Ranking nanobody variants against 4a-hydroxytetrahydrobiopterin dehydratase

The target is 4a-hydroxytetrahydrobiopterin dehydratase from Pseudomonadota: MNVAKLPDGWESRGKPPTLFRRFVFGRYNETRDFLDALAALTDEAGLHPQNINFASTYVNITLDANDSGELGEAELSLATRINQLYLKKSD

The starting nanobody, numbered sequentially along its chain, is: EVQLVESGGGLVQPGRSLTLSCAASGFTVSTFIMGWYRQAPGKQRELVAAIYRKEIYYADSVKGRFTISRDNAKNSIYLQMNSLRPEDTALYYCAATDFDREKMYWGQGTQVTVSS

Predicted structure:
Amino acid sequence: MNVAKLPDGWESRGKPPTLFRRFVFGRYNETRDFLDALAALTDEAGLHPQNINFASTYVNITLDANDSGELGEAELSLATRINQLYLKKSD
Amino acid sequence: EVQLVESGGGLVQPGRSLTLSCAASGFTVSTFIMGWYRQAPGKQRELVAAIYRKEIYYADSVKGRFTISRDNAKNSIYLQMNSLRPEDTALYYCAATDFDREKMYWGQGTQVTVSS
Repeated sequence: MNVAKLPDGWESRGKPPTLFRRFVFGRYNETRDFLDALAALTDEAGLHPQNINFASTYVNITLDANDSGELGEAELSLATRINQLYLKKSD
Repeated sequence: EVQLVESGGGLVQPGRSLTLSCAASGFTVSTFIMGWYRQAPGKQRELVAAIYRKEIYYADSVKGRFTISRDNAKNSIYLQMNSLRPEDTALYYCAATDFDREKMYWGQGTQVTVSS
């Protein structure tokens, strides 16, 4: 089994492995803008996170392993692209 | 004026179902994060389910048993609660996040009691 390098800020846990990251926001409209951008990204990618836990100031995202029980290129790429949404908003 | 009015609570036996309703006025439910929270005696208020656009969240304790939905024509959200357990006993609140005013609005709650 090969463990791919995790995108920044994401944690891997469980069997099969999952990716998890919590995104926090200082303003409610930042949370809204992130959720809207996330929806567009997942539609384009054709891959929706297993769990999106969201409220006024945070979004917690969990990505499950693929059908082979591994964190594959699609999951790692999506996690990286999600980071870019946050980095762009936060900076 | 933003108002949220919950209804549909009651006393039910374990394993039964209830539907909670939350009628909103003063804003459009489709543009806010809408959520159901609950608070049991002696515990902190917890998020049970949330809906925003097409995204839905459920707490692990209710996933597979509860369903949140939104009816834009009635400007309302609902919580269908199936297979109710005594630990679901709580005061259930509807909440809305106003992104522009940086404020959450809360209803006064509707009591759900699951007991033999």

All structures and binding outcomes here are computed predictions, not assay measurements.

Problem. Does Tyr57→Gln, in CDR2, make the binder stick better to the target?

Solution. Yes, predicted binding improves, and this candidate becomes the working design. Tyr57 lies along the target strand from Asn51 to Phe54 and hydrogen-bonds to Asn53. Glutamine covers only Asn53 and Phe54, and hydrogen-bonds to the Phe54 backbone. Elsewhere, binder Phe99 loses contact with target Asn29, and binder Met104 with target Tyr28 and Ser56, so a better design need not touch more of the target.

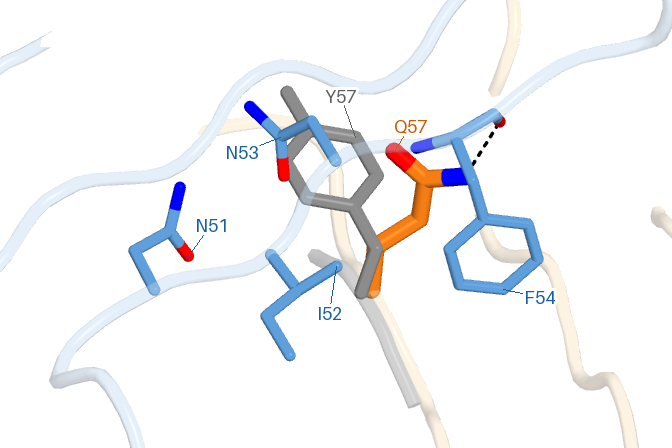
Tyr57→Gln, with the old side chain gray, the new one orange, and target Asn51 to Phe54 blue. Here and below, any dashes link polar atoms that lie close in one sampled model; the description keeps to bonds found in a majority of the models.

Problem. What is the binding outcome of Ile51→Leu in CDR2?

Solution. Predicted binding is essentially unchanged, so Ile51 stays. Either side chain only grazes target Phe54, which probably leaves little to gain or lose.

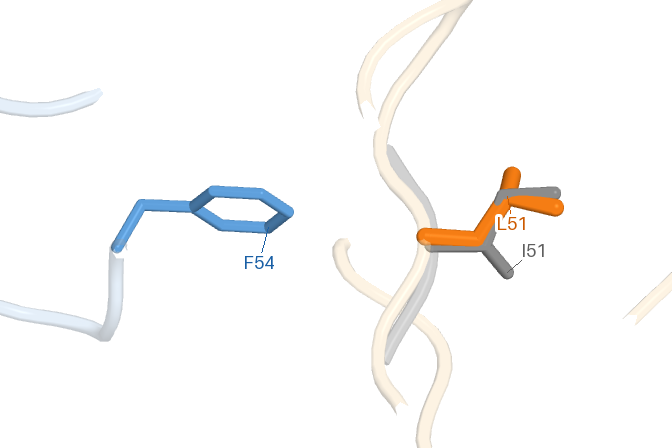
Ile51→Leu beside target Phe54.

Problem. How does Phe99→Ile, in CDR3, compare with the working design?

Solution. It is predicted to underperform by a wide margin. Phe99 rests against Tyr28 and Arg32 on a target helix, whereas the isoleucine candidate cannot be placed reliably on the target. A short, branched side chain may be a poor substitute for a flat ring here.

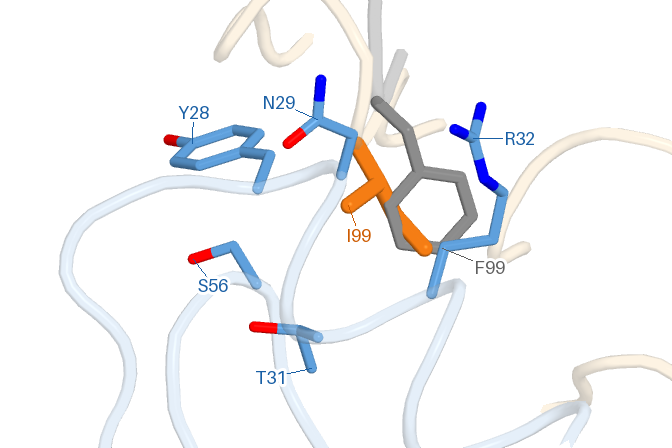
Phe99→Ile, laid onto the working design's pose, near target Tyr28 and Arg32.

Problem. Would the Phe99→Tyr candidate bind better or worse than the working design?

Solution. Far worse, the prediction says. Tyrosine keeps the ring that meets target Tyr28 and Arg32, yet no trustworthy complex emerges. Its hydroxyl may be costly to bury, though there are no dependable contacts to confirm this.

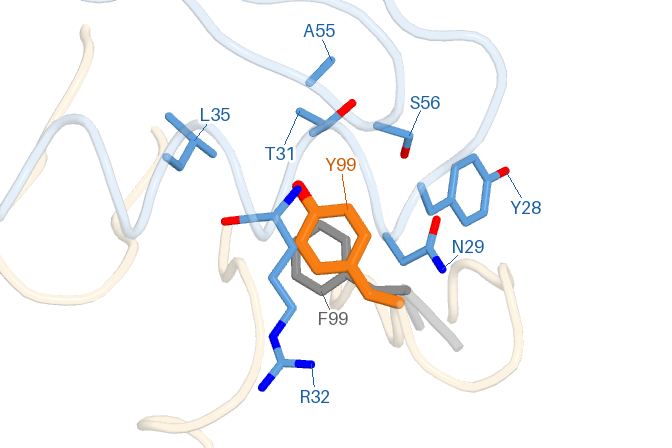
Phe99→Tyr among target residues including Tyr28, Arg32 and Leu35.

Problem. What does Ile33→Leu, in CDR1, do to affinity?

Solution. It lowers predicted affinity, and Ile33 stays. Both isomers sit against target Phe54 and Ala55, so the contacts do not explain the loss. Isoleucine's branching may simply fit this strand better.

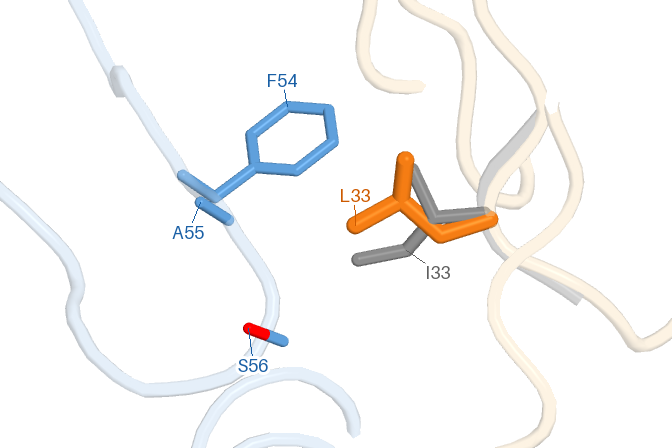
Ile33→Leu with target Phe54, Ala55 and Ser56.

Problem. If a candidate differs from the working design only by Asp98→Trp, in CDR3, how does its affinity compare?

Solution. Its computed affinity is much lower. Asp98 hardly reaches target Tyr28, but with tryptophan the binding arrangement becomes uncertain. Lost contact seems an unlikely cause; the bulky ring may instead disturb the loop that presents binder Phe99.

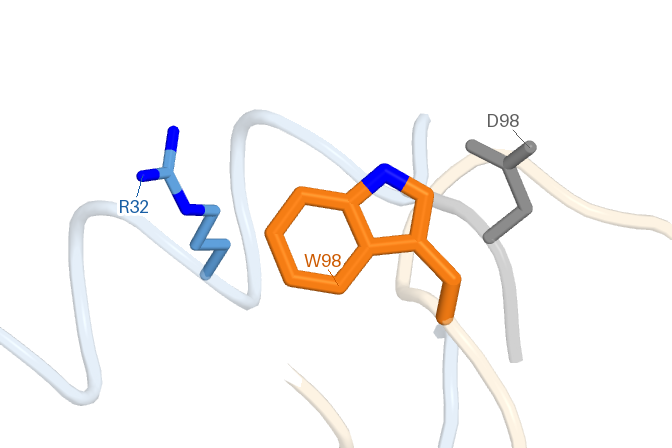
Asp98→Trp with target Arg32.

Problem. Does Glu55→Phe, in CDR2, help the binder hold the target?

Solution. Yes, predicted binding improves greatly, and the mutation joins Gln57 in the working design. Glu55 hydrogen-bonds to target His48 and touches Phe54. Phenylalanine gives up that bond and nestles among Leu35, Leu38 and Ala39 of the target helix and Ile52 and Phe54 of the strand. This nonpolar patch plausibly suits a hydrophobic ring much better than a charge. Next door, binder Lys54 gains contact with target Ala39 and hydrogen bonds to its backbone and to Thr42.

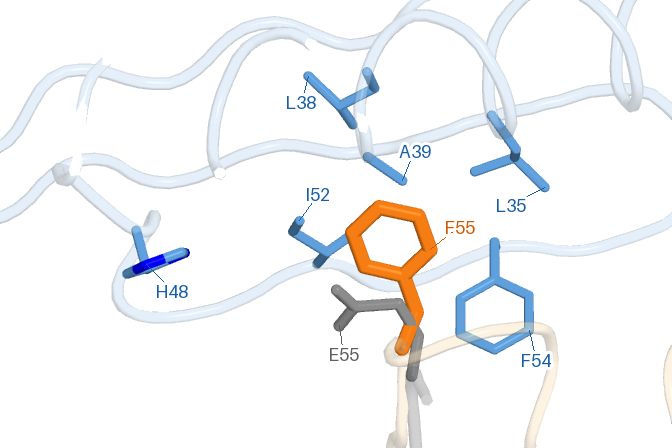
Glu55→Phe with target Leu35, Leu38, Ala39, His48, Ile52 and Phe54.

Problem. How would you characterise the effect of Phe55→Leu on binding?

Solution. Modelled binding is impaired, so Phe55 stays. Leucine still meets target Leu35, Ala39 and Phe54 but misses Leu38 and Ile52, and binder Lys54 loses its hydrogen bonds to target Thr42 and His48. The patch appears to need size as well as hydrophobicity.

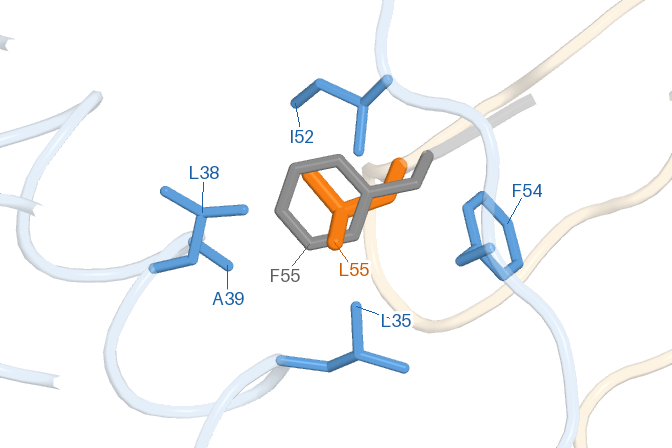
Phe55→Leu with target Leu35, Leu38, Ala39, Ile52 and Phe54.

Problem. How does Phe99→Trp fare against the working design?

Solution. It is predicted to roughly match it, and Phe99 is retained. Tryptophan keeps the contacts with target Tyr28 and Arg32 and adds Thr31, while binder Lys54 loses its bond to the target Ala39 backbone. There seems to be room for a larger, mostly nonpolar ring, but no net benefit.

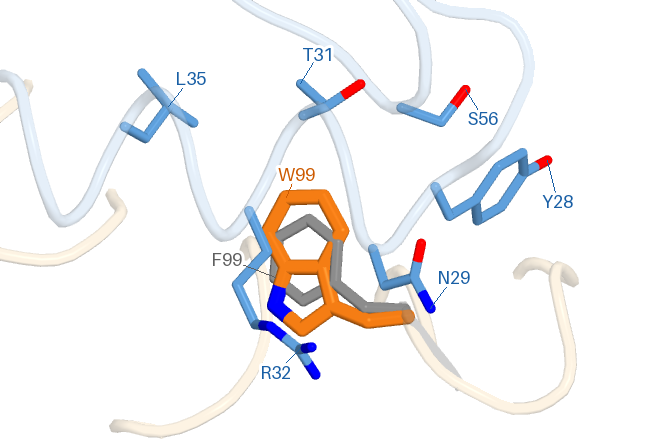
Phe99→Trp near target Tyr28, Thr31 and Arg32.

Problem. Would a candidate with Asp100→Pro, in CDR3, bind the target more or less tightly than the working design?

Solution. Less tightly, according to the prediction. Asp100 forms a salt bridge with target Arg32, while proline merely brushes Asn29 and Arg32. Losing the charge pair is the likely cost, although proline may also constrain the loop.

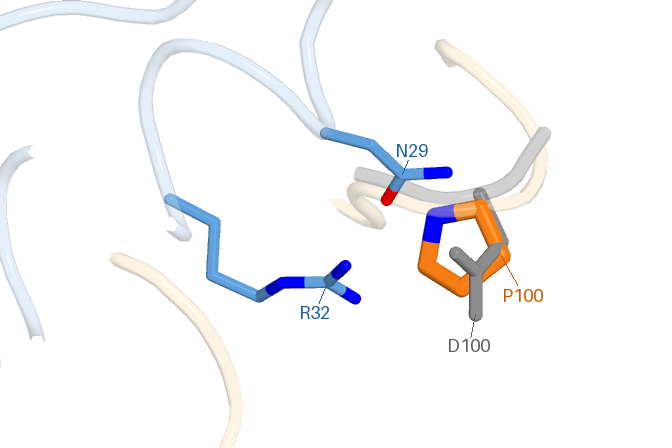
Asp100→Pro with target Asn29 and Arg32.

Problem. What does Glu102→Pro, also in CDR3, do to affinity?

Solution. It sharply lowers computed affinity. Glu102 lies against target Arg27 and Tyr28, pairing with the arginine's charge and hydrogen-bonding to the tyrosine's backbone. Proline retains only the packing against Tyr28, which suggests that the polar interactions matter greatly.

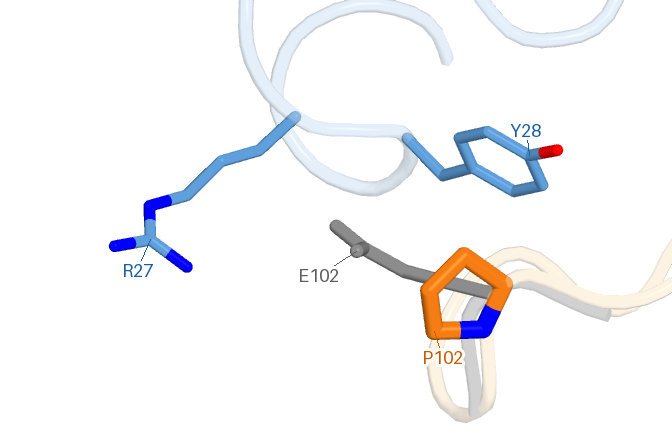
Glu102→Pro with target Arg27 and Tyr28.

Problem. Imagine the working design with only Phe55→Tyr changed. How would its affinity compare?

Solution. Lower affinity is expected. Tyrosine reaches the same nonpolar residues and even adds a hydrogen bond to the target Ala39 backbone. However, binder Lys54 loses its own bonds to that backbone and to target Thr42 and His48. The hydroxyl may displace the lysine, costing more than it contributes.

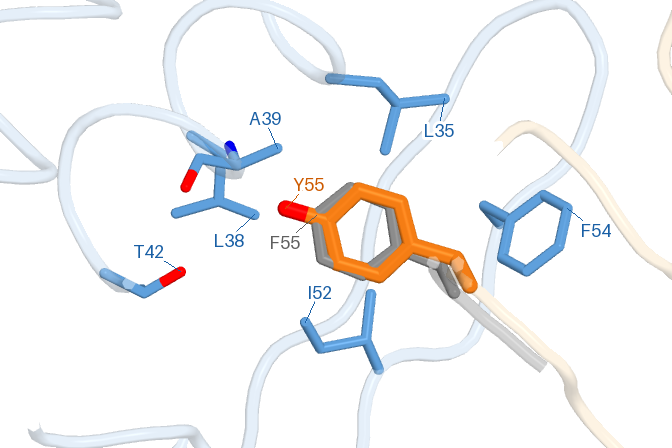
Phe55→Tyr among target residues including Leu35, Ala39, Thr42 and Phe54.

Problem. With Phe55 in place, does Gln57→Tyr make the binder stick better?

Solution. No, predicted binding worsens, so Gln57 stays. Tyrosine adds contact with target Ile52 and trades the hydrogen bond to the Phe54 backbone for one to Asn53. The preference for glutamine thus holds with either glutamate or phenylalanine at binder position 55.

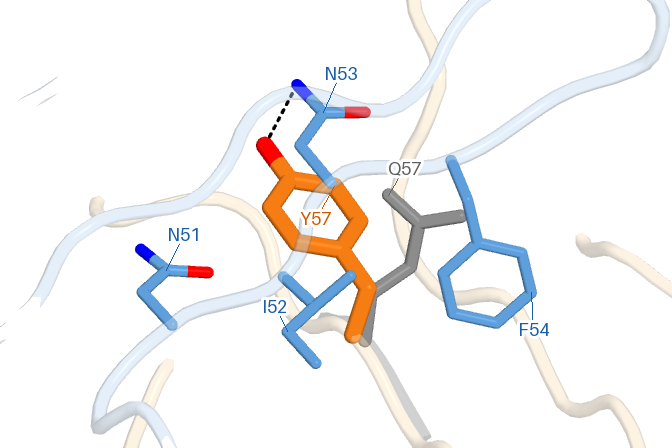
Gln57→Tyr along target Asn51 to Phe54.

Problem. What is the binding outcome of Thr97→Val in CDR3?

Solution. Modelled binding is about the same, and Thr97 remains. The similarly shaped valine keeps the contact with target Tyr28 and also touches Ser56. Threonine's hydroxyl therefore appears dispensable.

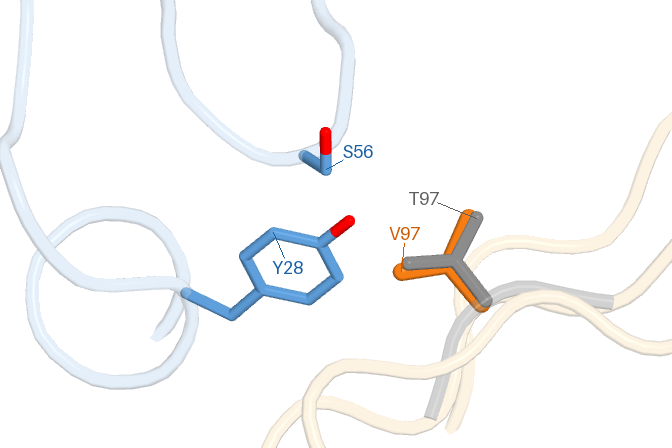
Thr97→Val with target Tyr28 and Ser56.

Problem. How does Glu102→Phe compare with the working design?

Solution. It is predicted to fall far short. Like proline, phenylalanine touches target Tyr28 but forfeits both the hydrogen bond to its backbone and the salt bridge with Arg27. Similar losses from such different side chains point to the missing carboxylate as the cause.

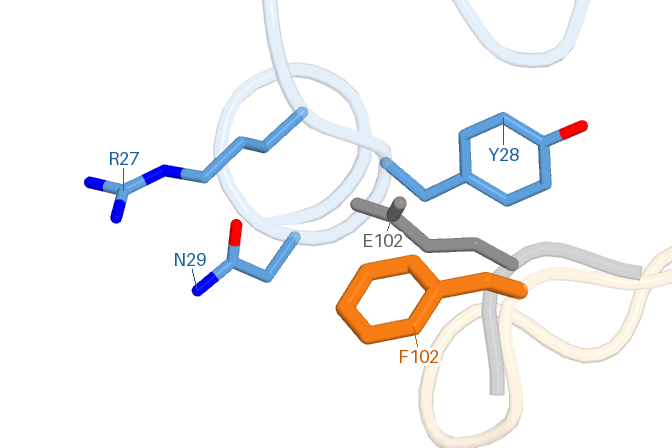
Glu102→Phe with target Arg27, Tyr28 and Asn29.

Problem. Would a candidate with Arg53→Lys, in CDR2, bind better or worse than the working design?

Solution. Neither; predicted binding is about equal, and Arg53 stays. Lysine preserves the salt bridge with target Asp36 and also lies against that residue. Positive charge seems to matter more than which side chain supplies it.

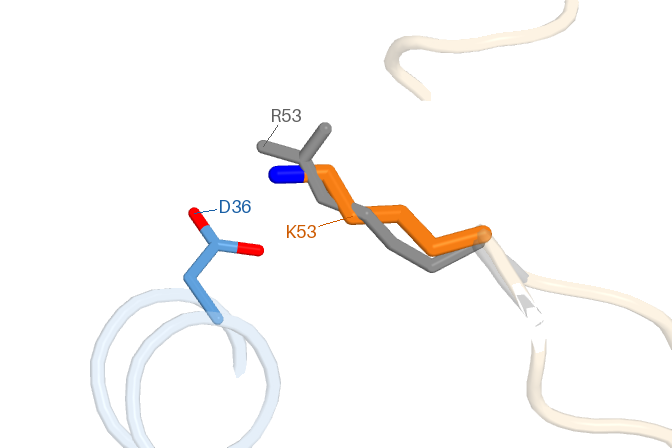
Arg53→Lys beside target Asp36.

Problem. What does Gln57→Phe do to affinity?

Solution. It lowers predicted affinity. Phenylalanine covers target Ile52, Asn53 and Phe54, but its side chain cannot hydrogen-bond to the Phe54 backbone. As with tyrosine, broader packing apparently fails to make up for glutamine's fit to the strand.

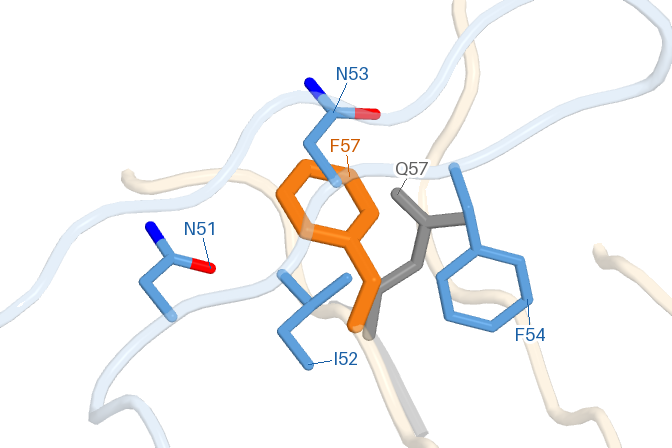
Gln57→Phe along target Asn51 to Phe54.

Problem. Suppose Phe99→Ile is made now that the working design carries Phe55. How does affinity compare?

Solution. Computed affinity is again much lower. Without the ring against target Tyr28 and Arg32, the candidate has no convincing placement. The added CDR2 packing apparently cannot compensate for this change in CDR3.

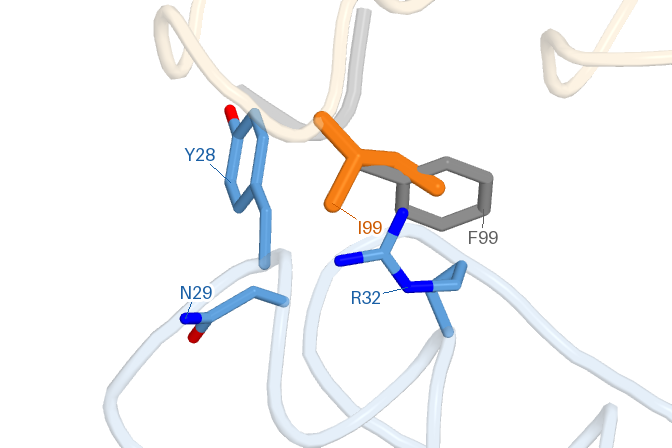
Phe99→Ile with target Tyr28, Asn29 and Arg32.

Problem. Does Gln57→His make the binder stick better?

Solution. No, it makes predicted binding far worse. Histidine touches target Asn53 and Phe54 and hydrogen-bonds to the Phe54 backbone, just as glutamine does. The contacts leave the drop unexplained, and that bond alone cannot account for glutamine's advantage.

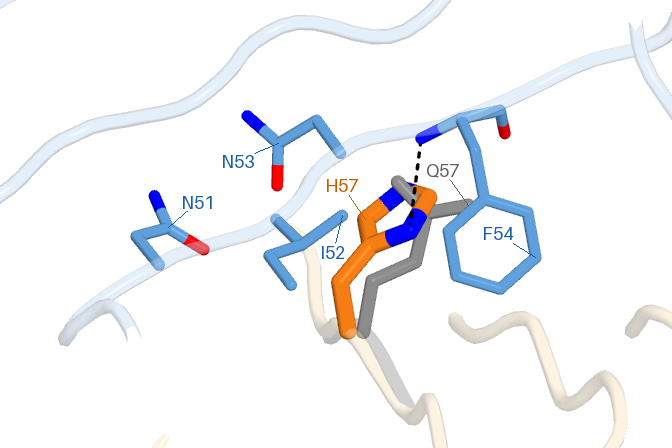
Gln57→His along target Asn51 to Phe54.

The best design of the series carries Tyr57→Gln and Glu55→Phe. It is predicted to bind far better than the starting nanobody, with a confidently modelled interface.

Its sequence is: EVQLVESGGGLVQPGRSLTLSCAASGFTVSTFIMGWYRQAPGKQRELVAAIYRKFIQYADSVKGRFTISRDNAKNSIYLQMNSLRPEDTALYYCAATDFDREKMYWGQGTQVTVSS

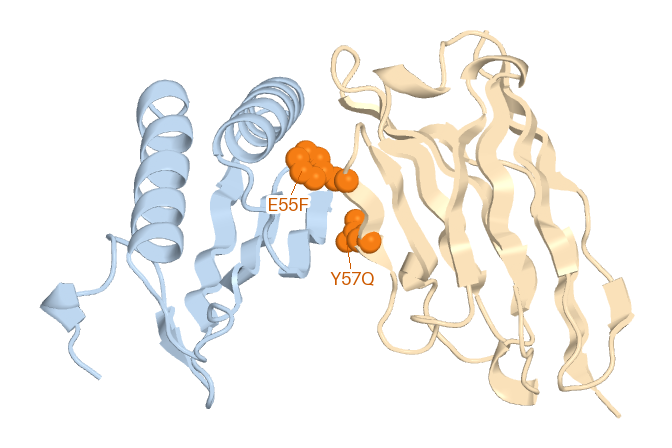
The whole final complex, with the target pale blue, the binder pale orange, and binder Phe55 and Gln57 as orange spheres.

The predictions favor a binder that covers the nonpolar patch between the target's helix and strand. Phenylalanine does this best of the residues tried at binder position 55, ahead of charged glutamate, smaller leucine and hydroxyl-bearing tyrosine. It also lets binder Lys54 hydrogen-bond to target Ala39, Thr42 and His48 while pairing with Asp43. Along the strand, the predictions prefer glutamine to every ring tried at binder position 57, and isoleucine to leucine at 33. Binder Ala50 and Tyr52 also rest on target Phe54, but no candidate tests them.

In CDR3, the predictions favor phenylalanine or tryptophan at position 99, against target Tyr28 and Arg32. They also favor complementary charges: binder Asp100 for target Arg32, binder Glu102 for target Arg27 and, in CDR2, either arginine or lysine at 53 for target Asp36. The conservative mutations at binder positions 51 and 97 make little predicted difference. The changes most worth avoiding are isoleucine or tyrosine at 99, tryptophan at 98, histidine at 57 and loss of the carboxylate at 102.